Student: The target is a DUF3077 domain-containing protein from Pseudomonas, and the site is a mostly helical surface.

Its sequence is: MSDVKLNALSATHYYNGDDRAKRIIAVSAALELIASRASSADSVHLEQEFDNLNKYADQIQAAIQQR

The starting minibinder is: SEEEEEEKAFEKELIKIYKNEKKRLKKIFKKLKKKLKKRLKALESSEGAKSASGKAKIKRIKSLLRMLESLEEAYEELVEELIAEVEEELEALQ

Predicted complex (target, then binder):
């Protein structure tokens, strides 16, 4: 049941949204990963993580499209 | 018609999904800005704040905070554009 709910939301955003919606979803996922890692450490590495934000979003989009 | 009602329901759900995404983005940006502001305050209070190295770190965090505010504005505006486009389409369906 929880897998169906999450898959439906992700599929709706990805398949029915335009390229802008797909980018927002990827950026949000990348930012959430960065925020999660920042929660476990109070470090200067946050600066590097933000510099890599677009790279992380690109990698997320590529991984989804490769399927 | 039944097809029109299904399309209206889908578009209403899409608006809800985009509004939830906007809310998620606000929370994520708030959390990240809070952590960077905390780091900035610590650096500004430190013994090394006046050194060339300390000044460079402070400048870099301030630059990142400006970047985060620009990103937040850009992505929230983009989500608002997506919502407005779906709302216009929904209004046309009556």
């Amino acid at each position: 049941m929880s897998d169906v709910k999450l898959n439906a939301l992700s599929a709706t955003h990805y398949y029915n949204g335009d390229d802008r919606a797909k980018r927002i979803i990827a950026v949000s996922a990348a930012l959430e990963l960065i925020a999660s890692r920042a929660s476990s450490a109070d470090s200067v590495h946050l600066e590097q993580e933000f510099d890599n934000l677009n790279k992380y979003a690109d990698q997320i989009q590529a991984a989804i499209q490769q399927r | 018609s039944e097809e029109e009602e299904e399309e209206k329901a889908f578009e209403k759900e899409l608006i809800k999904i985009y509004k939830n995404e906007k809310k998620r983005l606000k929370k994520i940006f708030k959390k990240l800005k809070k952590k960077l502001k905390k780091r900035l305050k610590a650096l500004e209070s430190s013994e090394g704040a006046k050194s060339a190295s300390g000044k460079a770190k402070i400048k870099r965090i301030k630059s990142l905070l400006r970047m985060l505010e620009s990103l937040e504005e850009a992505y929230e505006e983009l989500v608002e554009e997506l919502i407005a486009e779906v709302e216009e389409e929904l209004e046309a369906l009556q």

How do they meet?

Tutor: The structures and each mutation's effect are inferred from computational predictions of the interface, not measured. Two binder helices lie against the target. Leu32 and Leu36 on the first and Leu64, Met67 and Leu68 on the second surround target Phe50, while binder Arg24 pairs with target Glu32. Each variant is compared with the reference, the best binder so far.

Student: What do Y18W, L25A and L32K do?

Tutor: The variant scores below the start, with no reliable pose. All three lie in the first helix. Binder Leu32 sits against target Leu31, Ala35 and Phe50, where a charge is probably costly, though its effect isn't isolated.

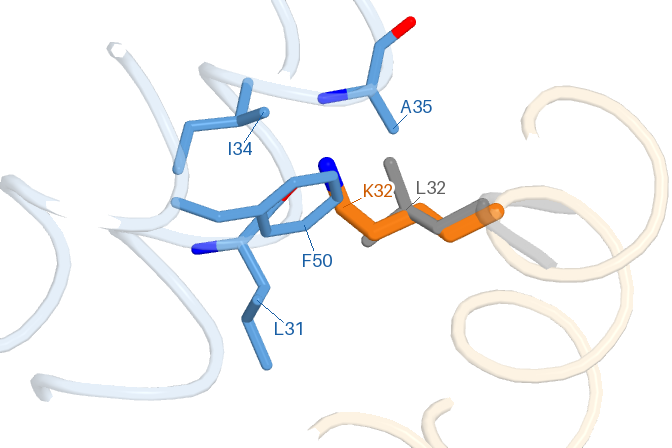
L32K, overlaid on the earlier pose, near target Leu31, Ala35 and Phe50, with the old side chain gray, the new orange and target residues blue. The close-ups each come from a single predicted structure, whose polar contacts are dashed; the description keeps to bonds found in a majority of the models.

Student: And L25V, R39Y and R60T?

Tutor: Binding is predicted to be weaker, and the placement is uncertain. Valine may reach target Ser28 less well than leucine. The two arginines originally only graze the target, so their contacts explain little.

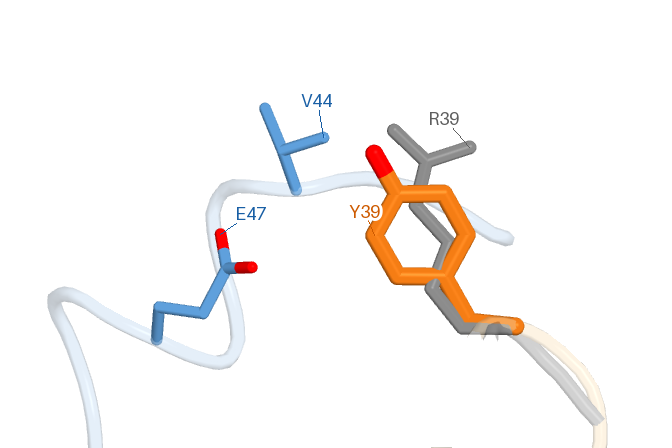
R39Y, overlaid on the earlier pose, near target Val44 and Glu47.

Student: What about L32E, L36Y and M67E?

Tutor: This scores below the reference and has no dependable pose. All three original side chains touch target Phe50, and two carboxylates probably make poor neighbors for that nonpolar ring.

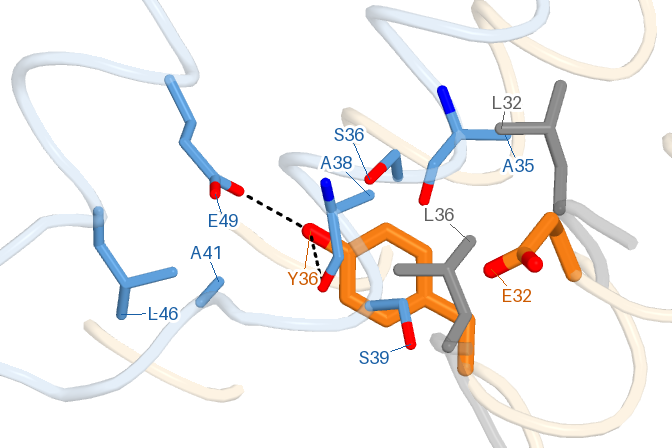
L32E and L36Y near target Ala35, Ala38 and Leu46.

Student: How do L64I and A74D fare?

Tutor: They score about level with the reference, which stays. On the second helix, binder Ile64 keeps leucine's contact with target Phe50 and adds target Glu47. Neither alanine nor aspartate at position 74 finds a steady partner.

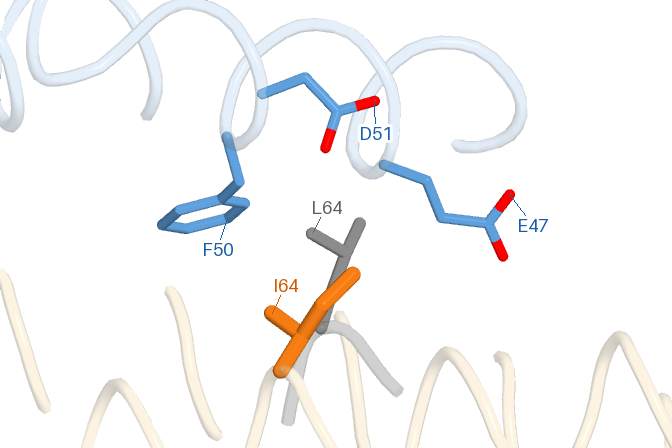
L64I beside target Glu47, Phe50 and Asp51.

Student: What happens with E21Y, L78F and E81I?

Tutor: The variant is predicted to bind more weakly and cannot be placed confidently. It removes the glutamates that hydrogen-bond to target Ser28 and pair with target Arg20, and enlarges a side chain against target Ile24. Any of these could matter.

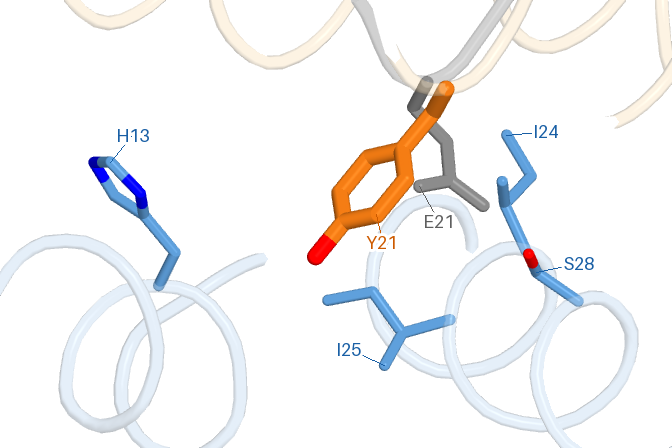
E21Y near target His13, Ile24 and Ser28.

Student: And I28V, R60H and V79I?

Tutor: These score below the reference, leaving the pose unsettled. Valine trims a side chain lying on target Leu31 and Glu32, while isoleucine adds bulk by target Ile24. The contacts don't reveal the cause.

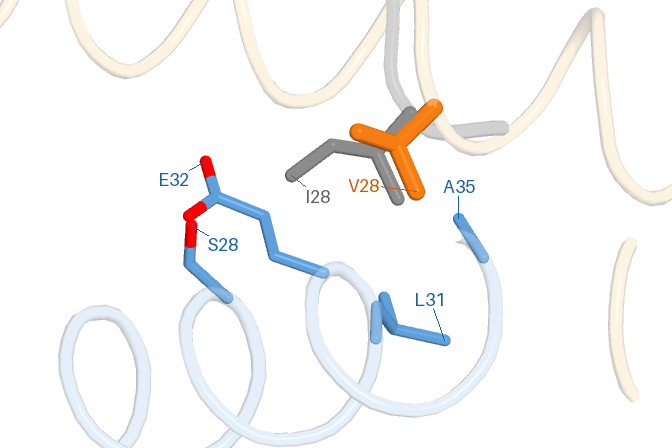
I28V near target Ser28, Leu31 and Glu32.

Student: What about F10H, I28E and E85Q?

Tutor: Weaker binding is predicted, without a trustworthy pose. Binder Glu28 may repel target Glu32, and neutral glutamine cannot keep position 85's salt bridge to target Arg20.

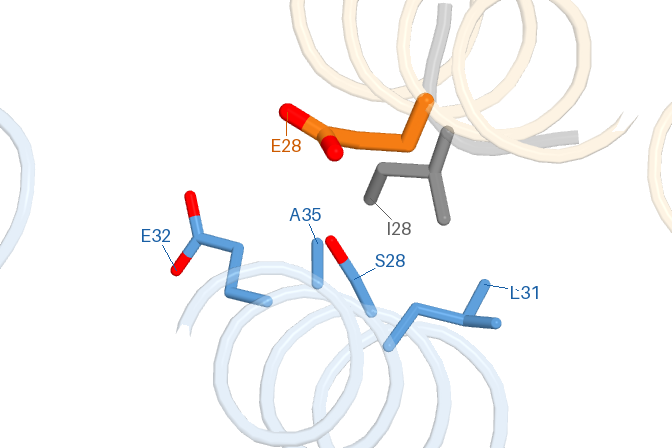
I28E near target Leu31, Glu32 and Ala35.

Student: And K31G, L36T and E85Q?

Tutor: The variant scores below the reference, with no clear placement. Glycine removes the side chain bonded to target Ser39 and may loosen the first helix. Threonine offers target Leu46 and Phe50 less nonpolar surface, and position 85 again loses its charge.

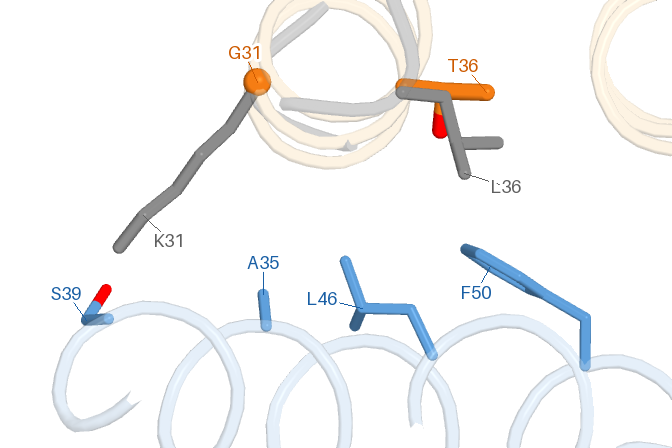
L36T and K31G, overlaid on the earlier pose, near target Ala35, Ser39, Leu46 and Phe50.

Student: What do L25I, R60K and L78I give?

Tutor: They score below the reference, and the pose is unresolved. The leucines rest on target Ser28, Arg20 and Ile24. Isoleucine branches closer to the backbone, which may suit these helical positions less well.

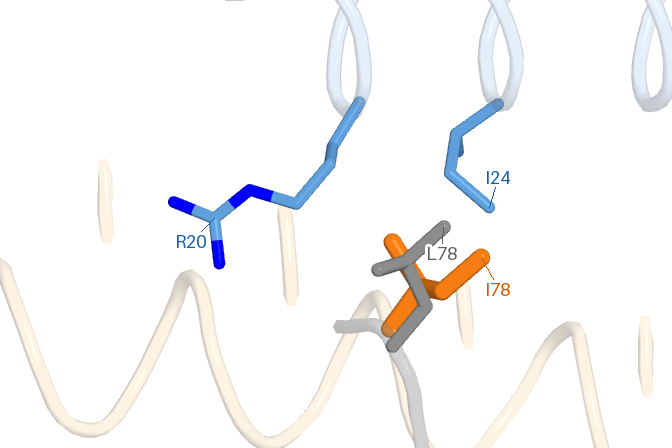
L78I beside target Arg20 and Ile24.

Student: What about Y18D, L25M and R60K?

Tutor: This variant is predicted to bind more tightly and becomes the reference. Binder Tyr18 only brushes target Ala21, whereas Asp18 hydrogen-bonds to target His13. Methionine keeps the contact with target Ser28, and lysine forms a salt bridge with target Asp51 where arginine merely skims target Glu47.

The pose shifts too: binder Met67 gains target Leu53, while binder Glu21 leaves target Ile24 and Ser28. The new polar pairs plausibly help, but R60K also appears in the previous variant, so it guarantees nothing.

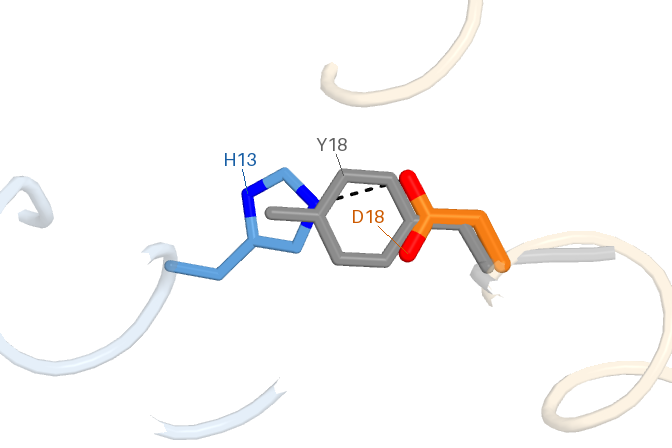
Y18D beside target His13, with the old binder overlaid on the new pose.

Student: From there, what do R24Y, R39Y and Y75S do?

Tutor: They score below the new reference. The new tyrosines touch target Glu32 and Ser43 but lose the arginines' salt bridges to target Glu32 and Glu47. Binder Ser75 scarcely reaches target Ile24 and Ser28, where its predecessor's ring rests. These losses apparently outweigh contacts gained elsewhere.

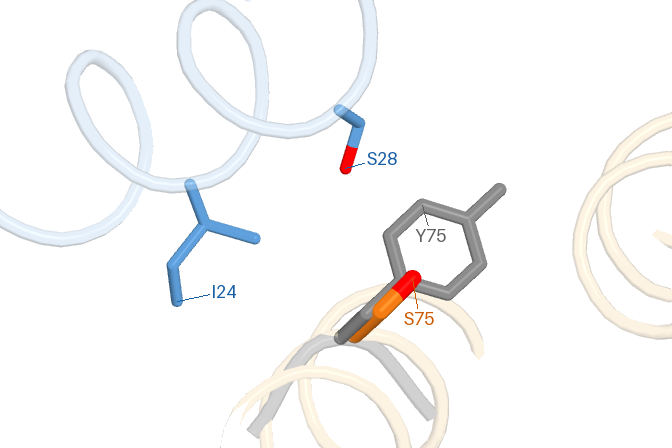
Y75S near target Ile24 and Ser28.

Student: And F10V with L14V?

Tutor: Predicted binding is essentially unchanged, so neither is kept. Early in the first helix, binder Val10 loses a faint contact with target Thr12, and Val14 trades packing on target His13 for a brush with target Leu9. Those contacts seem to contribute little.

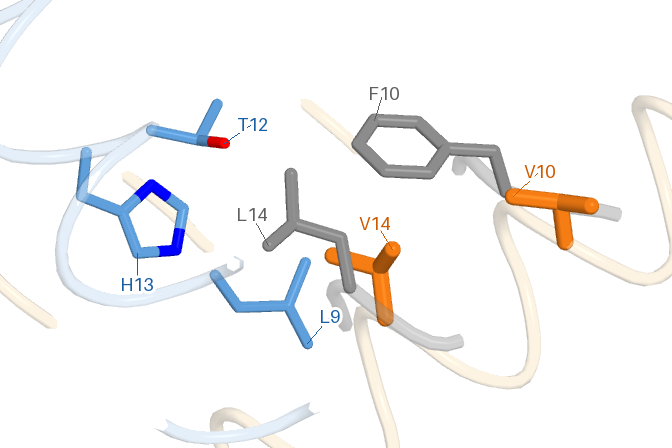
L14V and F10V near target Leu9, Thr12 and His13.

Student: How about K35L and A74D?

Tutor: The pair scores above the reference and is carried forward. Binder Leu35 keeps the contact with target Leu46, now with a fully nonpolar side chain, and meets target Ser40. Binder Asp74 pairs with target Arg20 and rests on target Ile24, both of which alanine hardly reaches. Earlier, A74D has no steady partner, so its value may depend on the shifted pose, though K35L could also explain the gain.

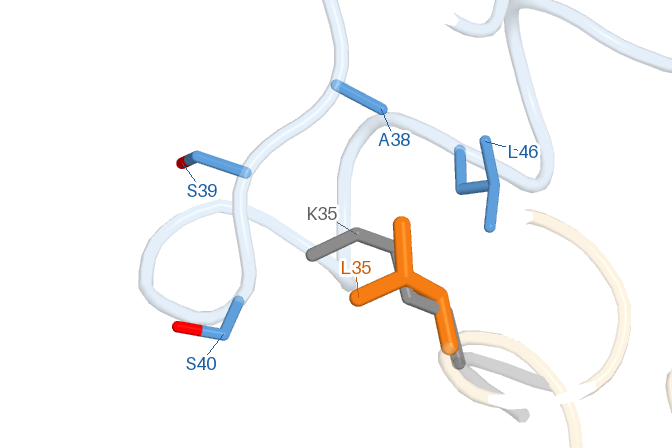
K35L near target Ala38, Ser40 and Leu46.

Student: What happens with E21N, R39A and L64I?

Tutor: Tighter binding is predicted, making this the reference. Binder position 21 switches its hydrogen bond from target Asn7 to Ser10. Alanine gives up arginine's salt bridge to target Glu47 but nestles against target Ala41 and Ser43. Binder Leu35 and Lys38 also reach that Ala41, suggesting that a small side chain lets the target's loop approach. Binder Ile64 stays on target Phe50, though Met67 leaves it. No mutation earns the credit alone.

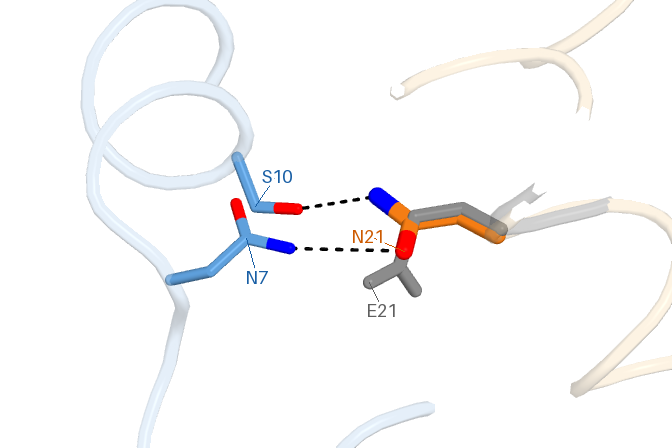
E21N near target Asn7 and Ser10.

Student: And L36N, E69D and L78Y?

Tutor: The variant is predicted to bind more weakly. Polar Asn36 on the binder loses most of leucine's contact with target Leu46 and Phe50, the likeliest cause. Binder Tyr78 retains target Ala21 and Ile24 and adds target Ile25, while position 69 has no steady contact either way.

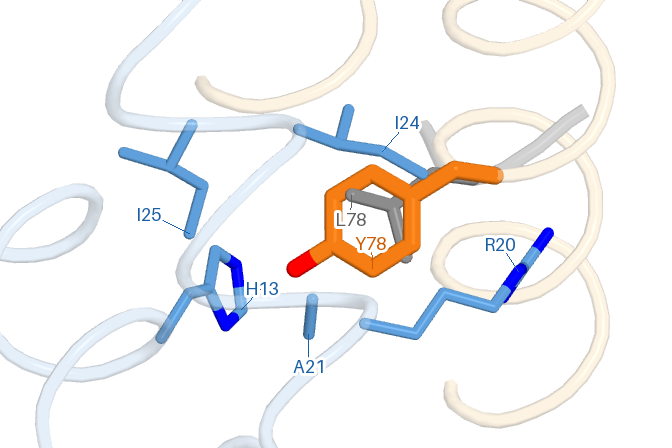
L78Y near target Ala21, Ile24 and Ile25.

Student: What about L14Q, I28V and E80D?

Tutor: They score about the same as the reference and aren't kept. Glutamine exchanges packing on target Leu9 for a hydrogen bond to target Ser10. Valine keeps target Glu32 and swaps target Ala35 for Leu31, and binder position 80 remains without a partner. The trades may simply balance.

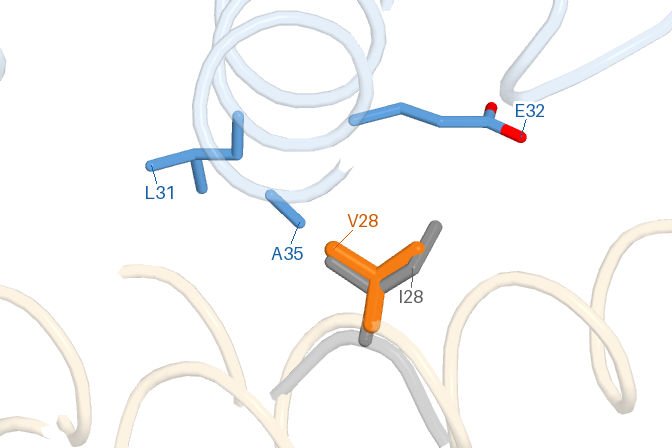
I28V beside target Leu31, Glu32 and Ala35.

Student: Which design is best overall?

Tutor: The one carrying Y18D, E21N, L25M, K35L, R39A, R60K, L64I and A74D. It scores far above the start, with a confidently predicted interface.

Its sequence is: SEEEEEEKAFEKELIKIDKNNKKRMKKIFKKLKKLLKKALKALESSEGAKSASGKAKIKKIKSILRMLESLEEDYEELVEELIAEVEEELEALQ

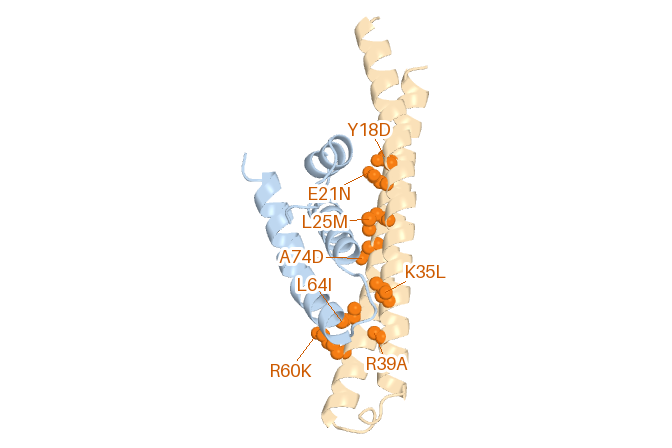
The final complex, with the target pale blue, the binder pale orange and side chains that differ from the start as orange spheres.

Student: So what does this target want from a binder?

Tutor: The predictions favor nonpolar side chains at binder positions 32, 35, 36, 64 and 68, covering target Leu31, Leu46 and Phe50, with binder Tyr75 and Leu78 over target Ile24. Around these they favor complementary charges: binder Arg24, Lys60 and Asp74 facing target Glu32, Asp51 and Arg20, respectively. Binder Asp18 and Asn21 supply hydrogen bonds, flexible Met25 lies on target Ser28, and small Ala39 fits beside the target's loop.

They disfavor charged or polar replacements for binder Leu32 and Leu36, shrinking Tyr75, and small or beta-branched residues at position 25. Because the mutations come in groups, each preference remains an inference.